The target is an RnfH family protein from Undibacterium.

Target sequence: MDKQFMQRIKIELCYALPNASPVLIPLLVESGTKPQQVMAYLSAPQLNDVQSLLQNHSVWAVFGKKKNADYCLLEGDRLELCRPLIADPMSARRLRAKREHKSGKM

Starting nanobody, numbered sequentially like the target: QVQLQESGGGLVQAGGSLRLSCAASGSISNLVLMGWYRQAPGKQRELVAHSADGGSTTYADSVKGRFTISRDNAKNTVYLQMNSLKPEDTAVYYCNAIKADRDGYLSAYWGQGTQVTVSS

The predicted pose of the binder on its target:
Amino acid sequence: MDKQFMQRIKIELCYALPNASPVLIPLLVESGTKPQQVMAYLSAPQLNDVQSLLQNHSVWAVFGKKKNADYCLLEGDRLELCRPLIADPMSARRLRAKREHKSGKM
Amino acid sequence: QVQLQESGGGLVQAGGSLRLSCAASGSISNLVLMGWYRQAPGKQRELVAHSADGGSTTYADSVKGRFTISRDNAKNTVYLQMNSLKPEDTAVYYCNAIKADRDGYLSAYWGQGTQVTVSS
């Protein structure tokens, strides 16, 4: 299929390097593009930035809400690279305590 | 977990060519990007080239026209053909893969690195 027939949508990529102001990048991507595929649209300097922010459990969010791998971007979406979900001892301890408390009441 | 195994590095005279290979194994579904980074002494690691699973490619300006990335999905292998090598290309070259899981989490995987040395 000739790519000239593919519809394109406008989205905005947002990320922030440590101790820096957020970067906002307008992107024109093919309709049906998923968040994880957006990295293919980045320039080399932008990809270097994004790679420096990747860690285990990094995730793409749209308007601050995490999206699963099947989400297709929509016109006007603001895509954010969220840093890894906190797997610190405090978070894990609170989650475990919540489960044990619930079980005890049942 | 993704394991990346690089090969093809070495010593070459300026103007020469090398071809790097990186084979991916393990849990290799949903490798959305595979590519090459390099790090010269005293410098930060930088992108050389990447290939998306849809076939699009991106190159650093310093290597455009000289390097070609290609991907063999049947072998889960990415190649970097490096032509017209210059002393400035001397670096450790790292294979990189980015995997997306079903829940949308991303993980980056790196090879051990292979030394490329270009003599004058």

No experiments stand behind the structures or binding outcomes described here; all are computed predictions.

## Step 1: Histidine in CDR3

The binder mutation p.Arg102His is predicted to leave binding about the same. Arg102 makes a backbone-to-backbone hydrogen bond with target Ala69, whereas histidine only grazes target Asn68 and Ala69. Nearby, the binder also loses contacts with target Lys66 and His57, so this edge of the interface seems forgiving. The starting design remains the parent, the best so far.

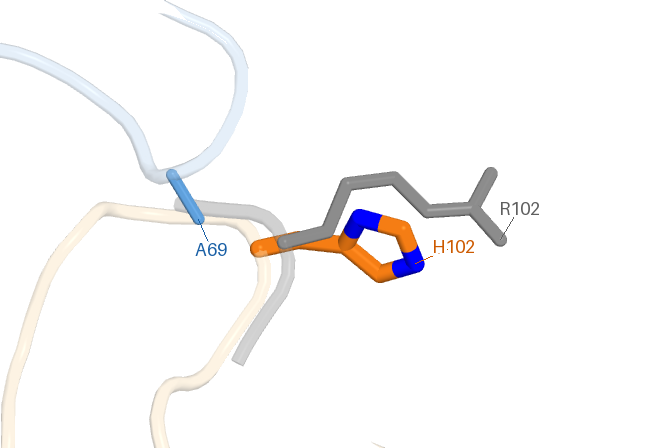
The p.Arg102His site beside target Ala69, with the old side chain in gray, the new one in orange and the target in blue. Dashes in these pictures mark polar contacts in a single prediction; the description keeps to bonds found in a majority of the models.

## Step 2: Proline at 106

Also in CDR3, p.Leu106Pro is predicted to impair binding severely. Leu106 rests against target Leu54 and Trp60 and pairs its backbone with target Ser58. The variant cannot be placed reliably and is dropped. Proline lacks an amide hydrogen and restricts the backbone, which plausibly spoils that pairing.

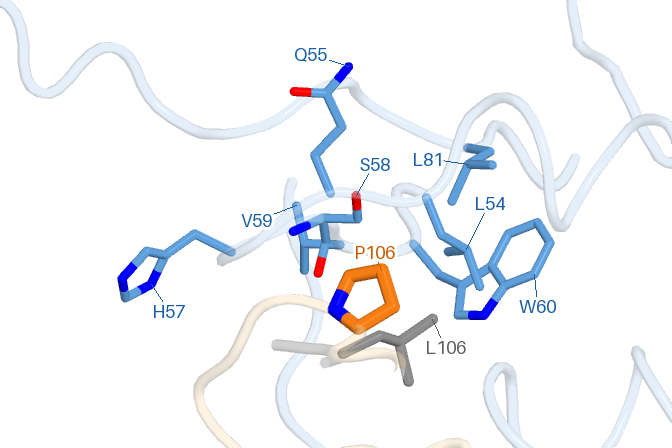
The p.Leu106Pro variant laid onto the parent's pose, near target Leu54, Ser58 and Trp60.

## Step 3: Tyrosine at 101

Predicted binding hardly changes with p.Asp101Tyr in CDR3. Both residues merely brush target Ala69, so the ring gains little. The pose shifts, separating binder His50 from target Leu47 and binder Tyr105 from target His57. The parent stays.

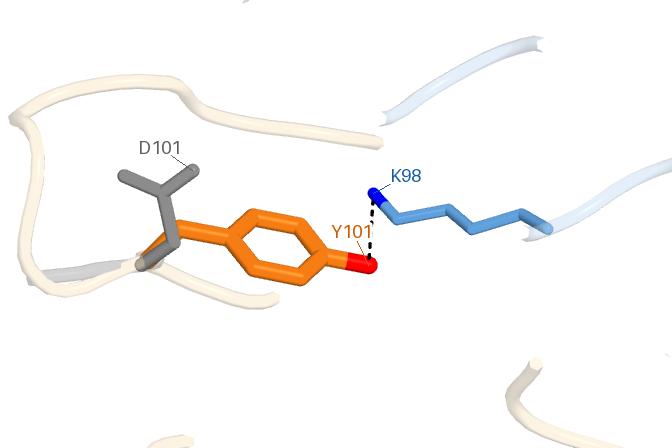
The p.Asp101Tyr site and target Lys98, with the parent laid onto the new pose.

## Step 4: Three CDR3 positions

Together, p.Ile98Tyr, p.Asp103Arg and p.Leu106Gln are predicted to diminish binding sharply. In the parent, Ile98 sits against target Met39, Gln51 and Leu54, Asp103 has a backbone hydrogen bond to target Lys66, and Leu106 covers target Leu54 and Trp60. Extra bulk or polarity may disturb this largely hydrophobic patch, but no dependable pose emerges and no single mutation can be blamed. None is kept.

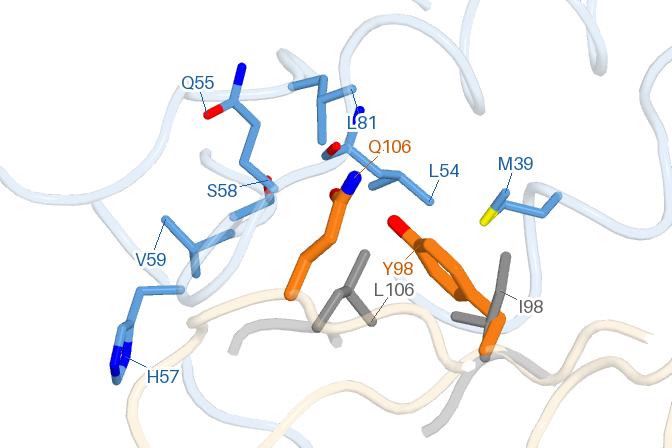
The p.Leu106Gln and p.Ile98Tyr changes laid onto the parent's pose, near target Met39, Leu54 and Ser58.

## Step 5: Leucine in CDR2

The mutation p.His50Leu is predicted to impair binding greatly and is discarded. Binder His50 leans on target Leu47, seemingly a good partner for another leucine, yet the variant has no trustworthy pose. Histidine's flat shape or polarity may matter, though the contacts do not settle it.

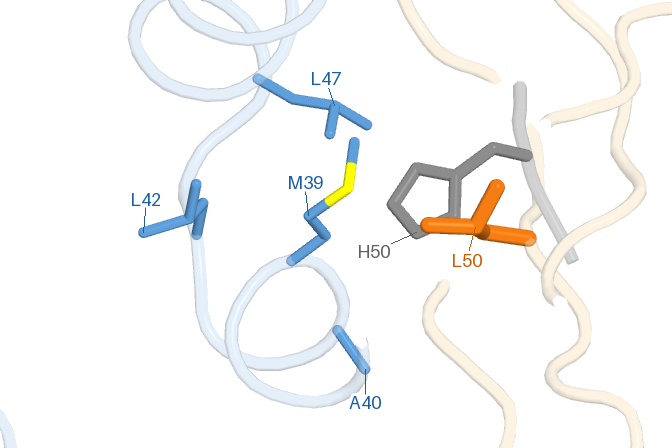
The p.His50Leu site with target Met39, Ala40, Leu42 and Leu47.

## Step 6: CDR1 and CDR3 together

Combining p.Val32Glu, p.Asp101Asn and p.Arg102Val is predicted to diminish binding, so the parent stands. Its Val32, in CDR1, touches target Gln36, while Asp101 grazes target Ala69 and Arg102 bonds to that residue's backbone. The variant's placement is uncertain. Since 101 and 102 each tolerate another substitution, the new charge at 32 is a reasonable suspect, but it is not tested alone.

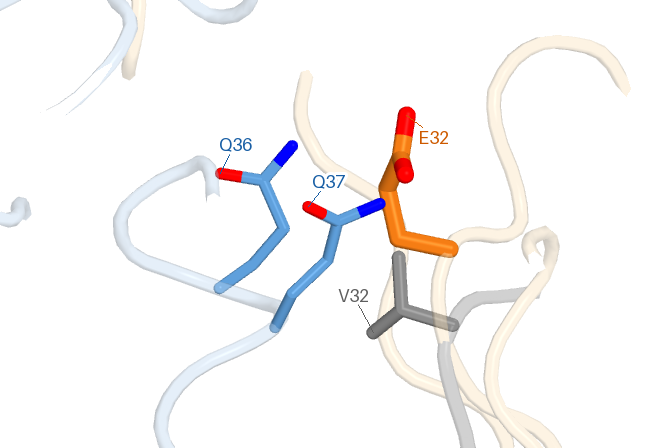
The p.Val32Glu site beside target Gln36 and Gln37.

## Step 7: Small side chains in CDR3

The trio p.Ile98Val, p.Leu106Thr and p.Ala108Ser is predicted to improve binding, and this variant becomes the parent. Ala108 simply rests on target Leu54. Serine keeps that contact, hydrogen-bonds to target Gln51 and adds backbone hydrogen bonds with target Leu54 and Gln55. Thr106 retains target Leu54 and Ser58 but releases Trp60, while Val98 has no steady partner.

The pose also shifts, bringing binder Thr58 onto target Ala40 and moving binder Leu33 from target Met39 to Gln36. The new hydrogen bonds may outweigh the lost packing, although the credit belongs to the mutations as a group.

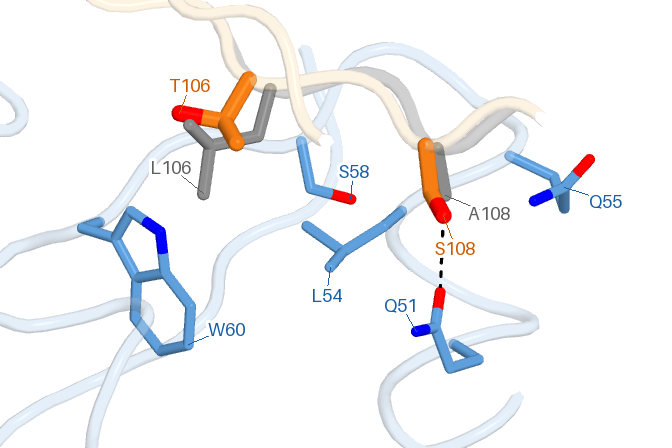
The p.Leu106Thr and p.Ala108Ser sites with target Gln51, Leu54, Gln55, Ser58 and Trp60, the old binder laid onto the new pose.

## Step 8: Serine at 101

With p.Asp101Ser, predicted binding is essentially unchanged. Aspartate has no stable contact here and serine only skims target Ala69, suggesting that the negative charge is dispensable. Binder Ser108 loses its bond to target Gln55 at little apparent cost. The parent keeps Asp101.

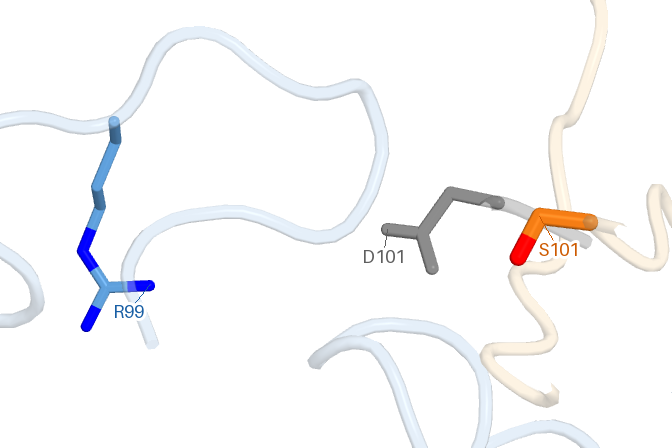
The p.Asp101Ser site with target Arg99.

## Step 9: Positions 53, 106 and 108

Applying p.Asp53Ser, p.Thr106Leu and p.Ser108Thr is predicted to impair binding severely, and all are dropped. Position 53, in CDR2, has no steady contact either way. Leu106 regains target Trp60 but loses the backbone pairing with Ser58. Thr108 still bonds to target Gln51, yet gives up the backbone bonds with Leu54 and Gln55 as the pose shifts.

Lost backbone bonding is a likely cause. Leucine at 106 allows the Ser58 pairing in the starting design, so the trouble may lie in threonine's extra methyl at 108 or in the combination.

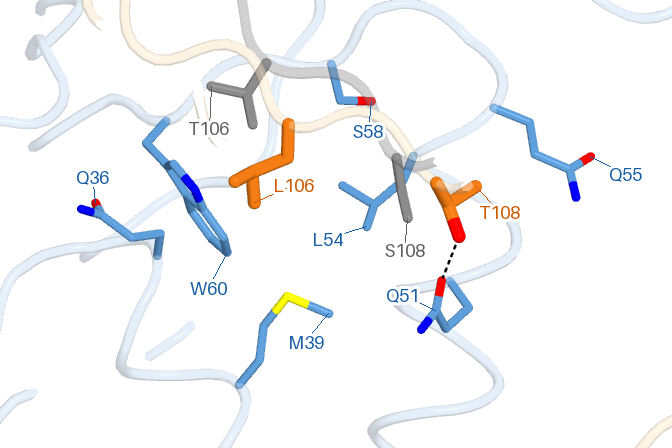
The p.Thr106Leu and p.Ser108Thr sites near target Gln51, Leu54, Gln55, Ser58 and Trp60.

## Step 10: Glutamine in CDR1

The mutation p.Leu33Gln is predicted to diminish binding. Leucine lies against target Gln36, while glutamine hydrogen-bonds to the backbone of target Leu42 in a different pose. That polar contact apparently fails to repay the loss of the original fit, and Leu33 stays.

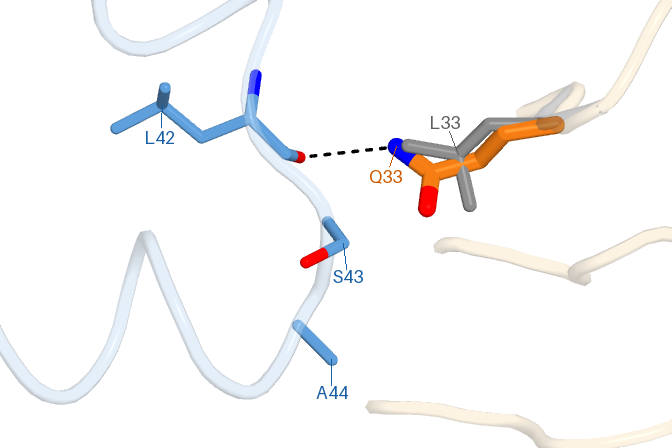
The p.Leu33Gln site with target Leu42, Ser43 and Ala44, the parent laid onto the new pose.

## Step 11: Phenylalanine at 105

Removing a CDR3 hydroxyl through p.Tyr105Phe makes little difference to predicted binding. Both rings lie against target Val59 and Pro84, so the hydroxyl appears to contribute little. The parent is retained.

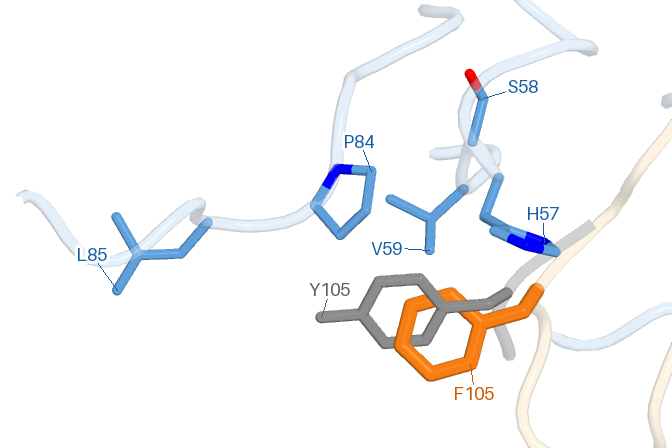
The p.Tyr105Phe site near target His57, Val59 and Pro84.

## Step 12: Asparagine at 108

Binding is predicted to hold steady with p.Ser108Asn, which is not carried forward. Asparagine preserves the hydrogen bond to target Gln51 and the packing on Leu54, while its backbone pairs with target Asn56 instead of Leu54. The shifted pose seems to exchange one workable set of bonds for another.

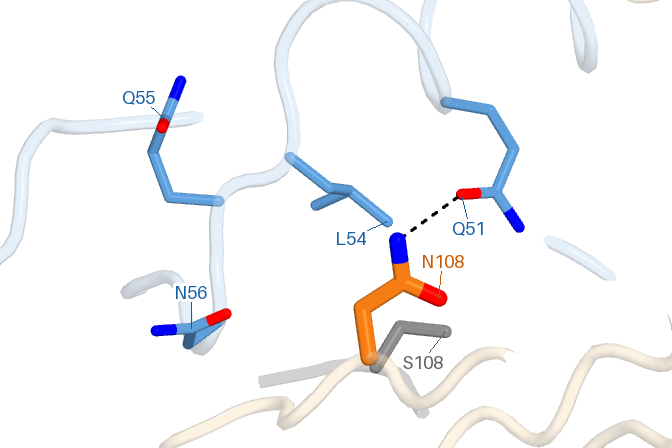
The p.Ser108Asn site with target Gln51, Leu54, Gln55 and Asn56.

## Step 13: Arginine at 101

The charge reversal p.Asp101Arg is predicted to impair binding and is set aside. Where aspartate has no steady partner, arginine scarcely reaches target Ala69, and binder Thr58 slips off target Ala40. Since uncharged tyrosine and serine are tolerated, repulsion from nearby target Arg94 and Arg99 is possible, though no direct contact shows it.

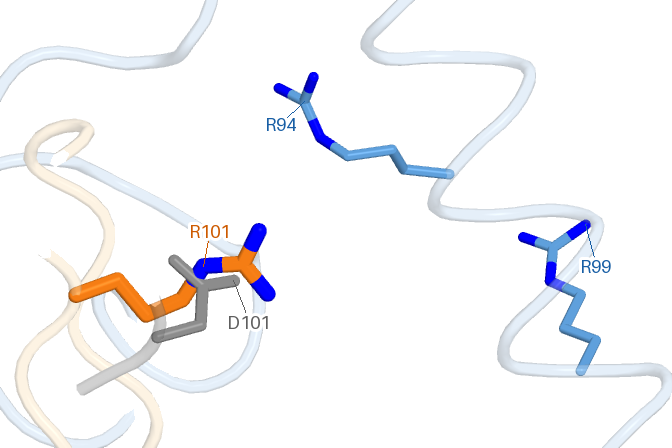
The p.Asp101Arg site with target Arg94 and Arg99.

## Step 14: Asparagine in CDR2

The mutation p.Thr58Asn is predicted to boost binding and joins the parent. Threonine sits against target Ala40, whereas asparagine only brushes Ala40 and Leu42, so the benefit probably comes from the accompanying shift in pose. Binder Asp53 now hydrogen-bonds to target Gln37, binder Leu33 returns from target Gln36 to Met39, and the binder's framework Leu47 meets the target's Leu47. Binder Ser108 gives up its bond to target Gln55.

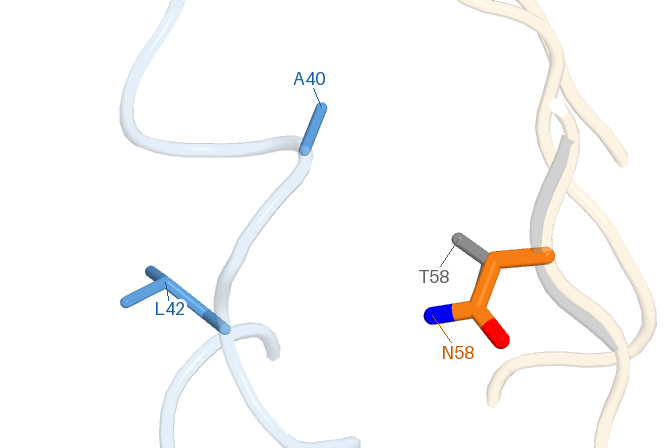
The p.Thr58Asn site with target Ala40 and Leu42, the old binder laid onto the new pose.

## Step 15: Threonine at 105

In CDR3, p.Tyr105Thr is predicted to improve binding greatly and is carried forward. Tyrosine contacts target His57 and Val59 in this parent, while threonine keeps only His57, so the contacts do not explain the gain. One possibility is that a small, beta-branched residue favors the extended backbone that neighboring Thr106 needs to pair with target Ser58.

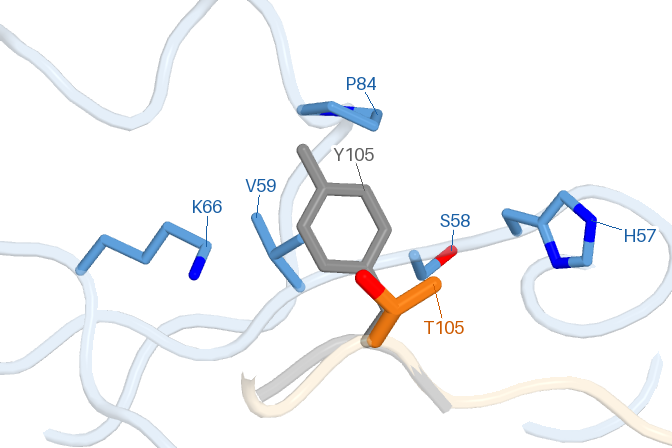
The p.Tyr105Thr site near target His57, Ser58 and Val59.

## Step 16: Phenylalanine at 104

Another CDR3 mutation, p.Gly104Phe, is predicted to diminish binding drastically and is rejected. Glycine lightly touches both the target's Ser58–Trp60 strand and its Lys67–Ala69 loop. Phenylalanine presses on target Lys66, Lys67 and Asn68, but binder Arg102 and Asp53 lose their hydrogen bonds to target Ala69 and Gln37, respectively. The ring may wedge the partners apart.

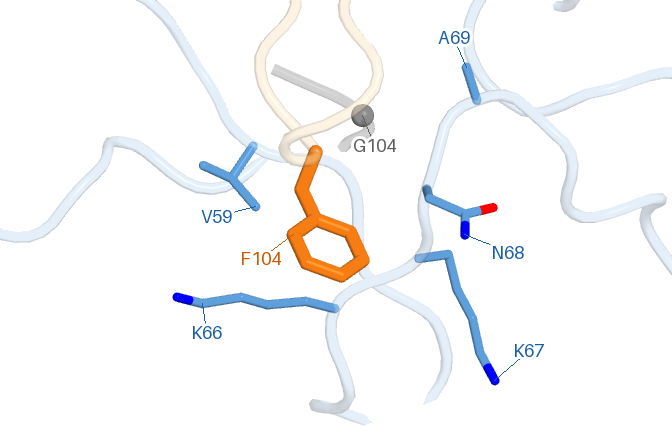
The p.Gly104Phe site near target Lys66, Lys67, Asn68 and Ala69.

## What this target wants

The best design comes from step 15 and is predicted to bind far better than the start. It carries p.Thr58Asn, p.Ile98Val, p.Tyr105Thr, p.Leu106Thr and p.Ala108Ser, and its interface is modelled with confidence.

Final sequence: QVQLQESGGGLVQAGGSLRLSCAASGSISNLVLMGWYRQAPGKQRELVAHSADGGSTNYADSVKGRFTISRDNAKNTVYLQMNSLKPEDTAVYYCNAVKADRDGTTSSYWGQGTQVTVSS

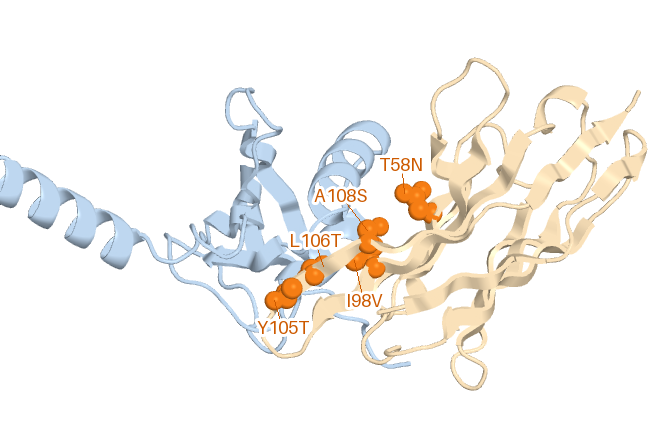
The final complex, with the target in pale blue, the binder in pale orange and the mutated side chains as orange spheres.

The predictions favor a CDR3 that lays its backbone against the target, with binder 106 pairing with target Ser58 and binder 108 with target Leu54. Compact side chains suit this stretch: glycine at 104, threonine at 105 and 106, and serine or asparagine at 108. In the final model, Thr106 also hydrogen-bonds to target Trp60, while binder Tyr37, Asn96 and Ser108 all bond to target Gln51.

Around target Gln36 and Met39, the favored design offers nonpolar Val32, Leu33, Val98 and Ala100. Its CDR2 places His50 on target Ala40 and Asp53 beside target Gln37, with asparagine preferred to threonine at 58.

The predictions argue against proline at binder position 106, a bulky ring at 104, leucine at 50, glutamine at 33 and arginine at 101. They also disfavor added side-chain packing when it comes at the cost of CDR3's backbone hydrogen bonds.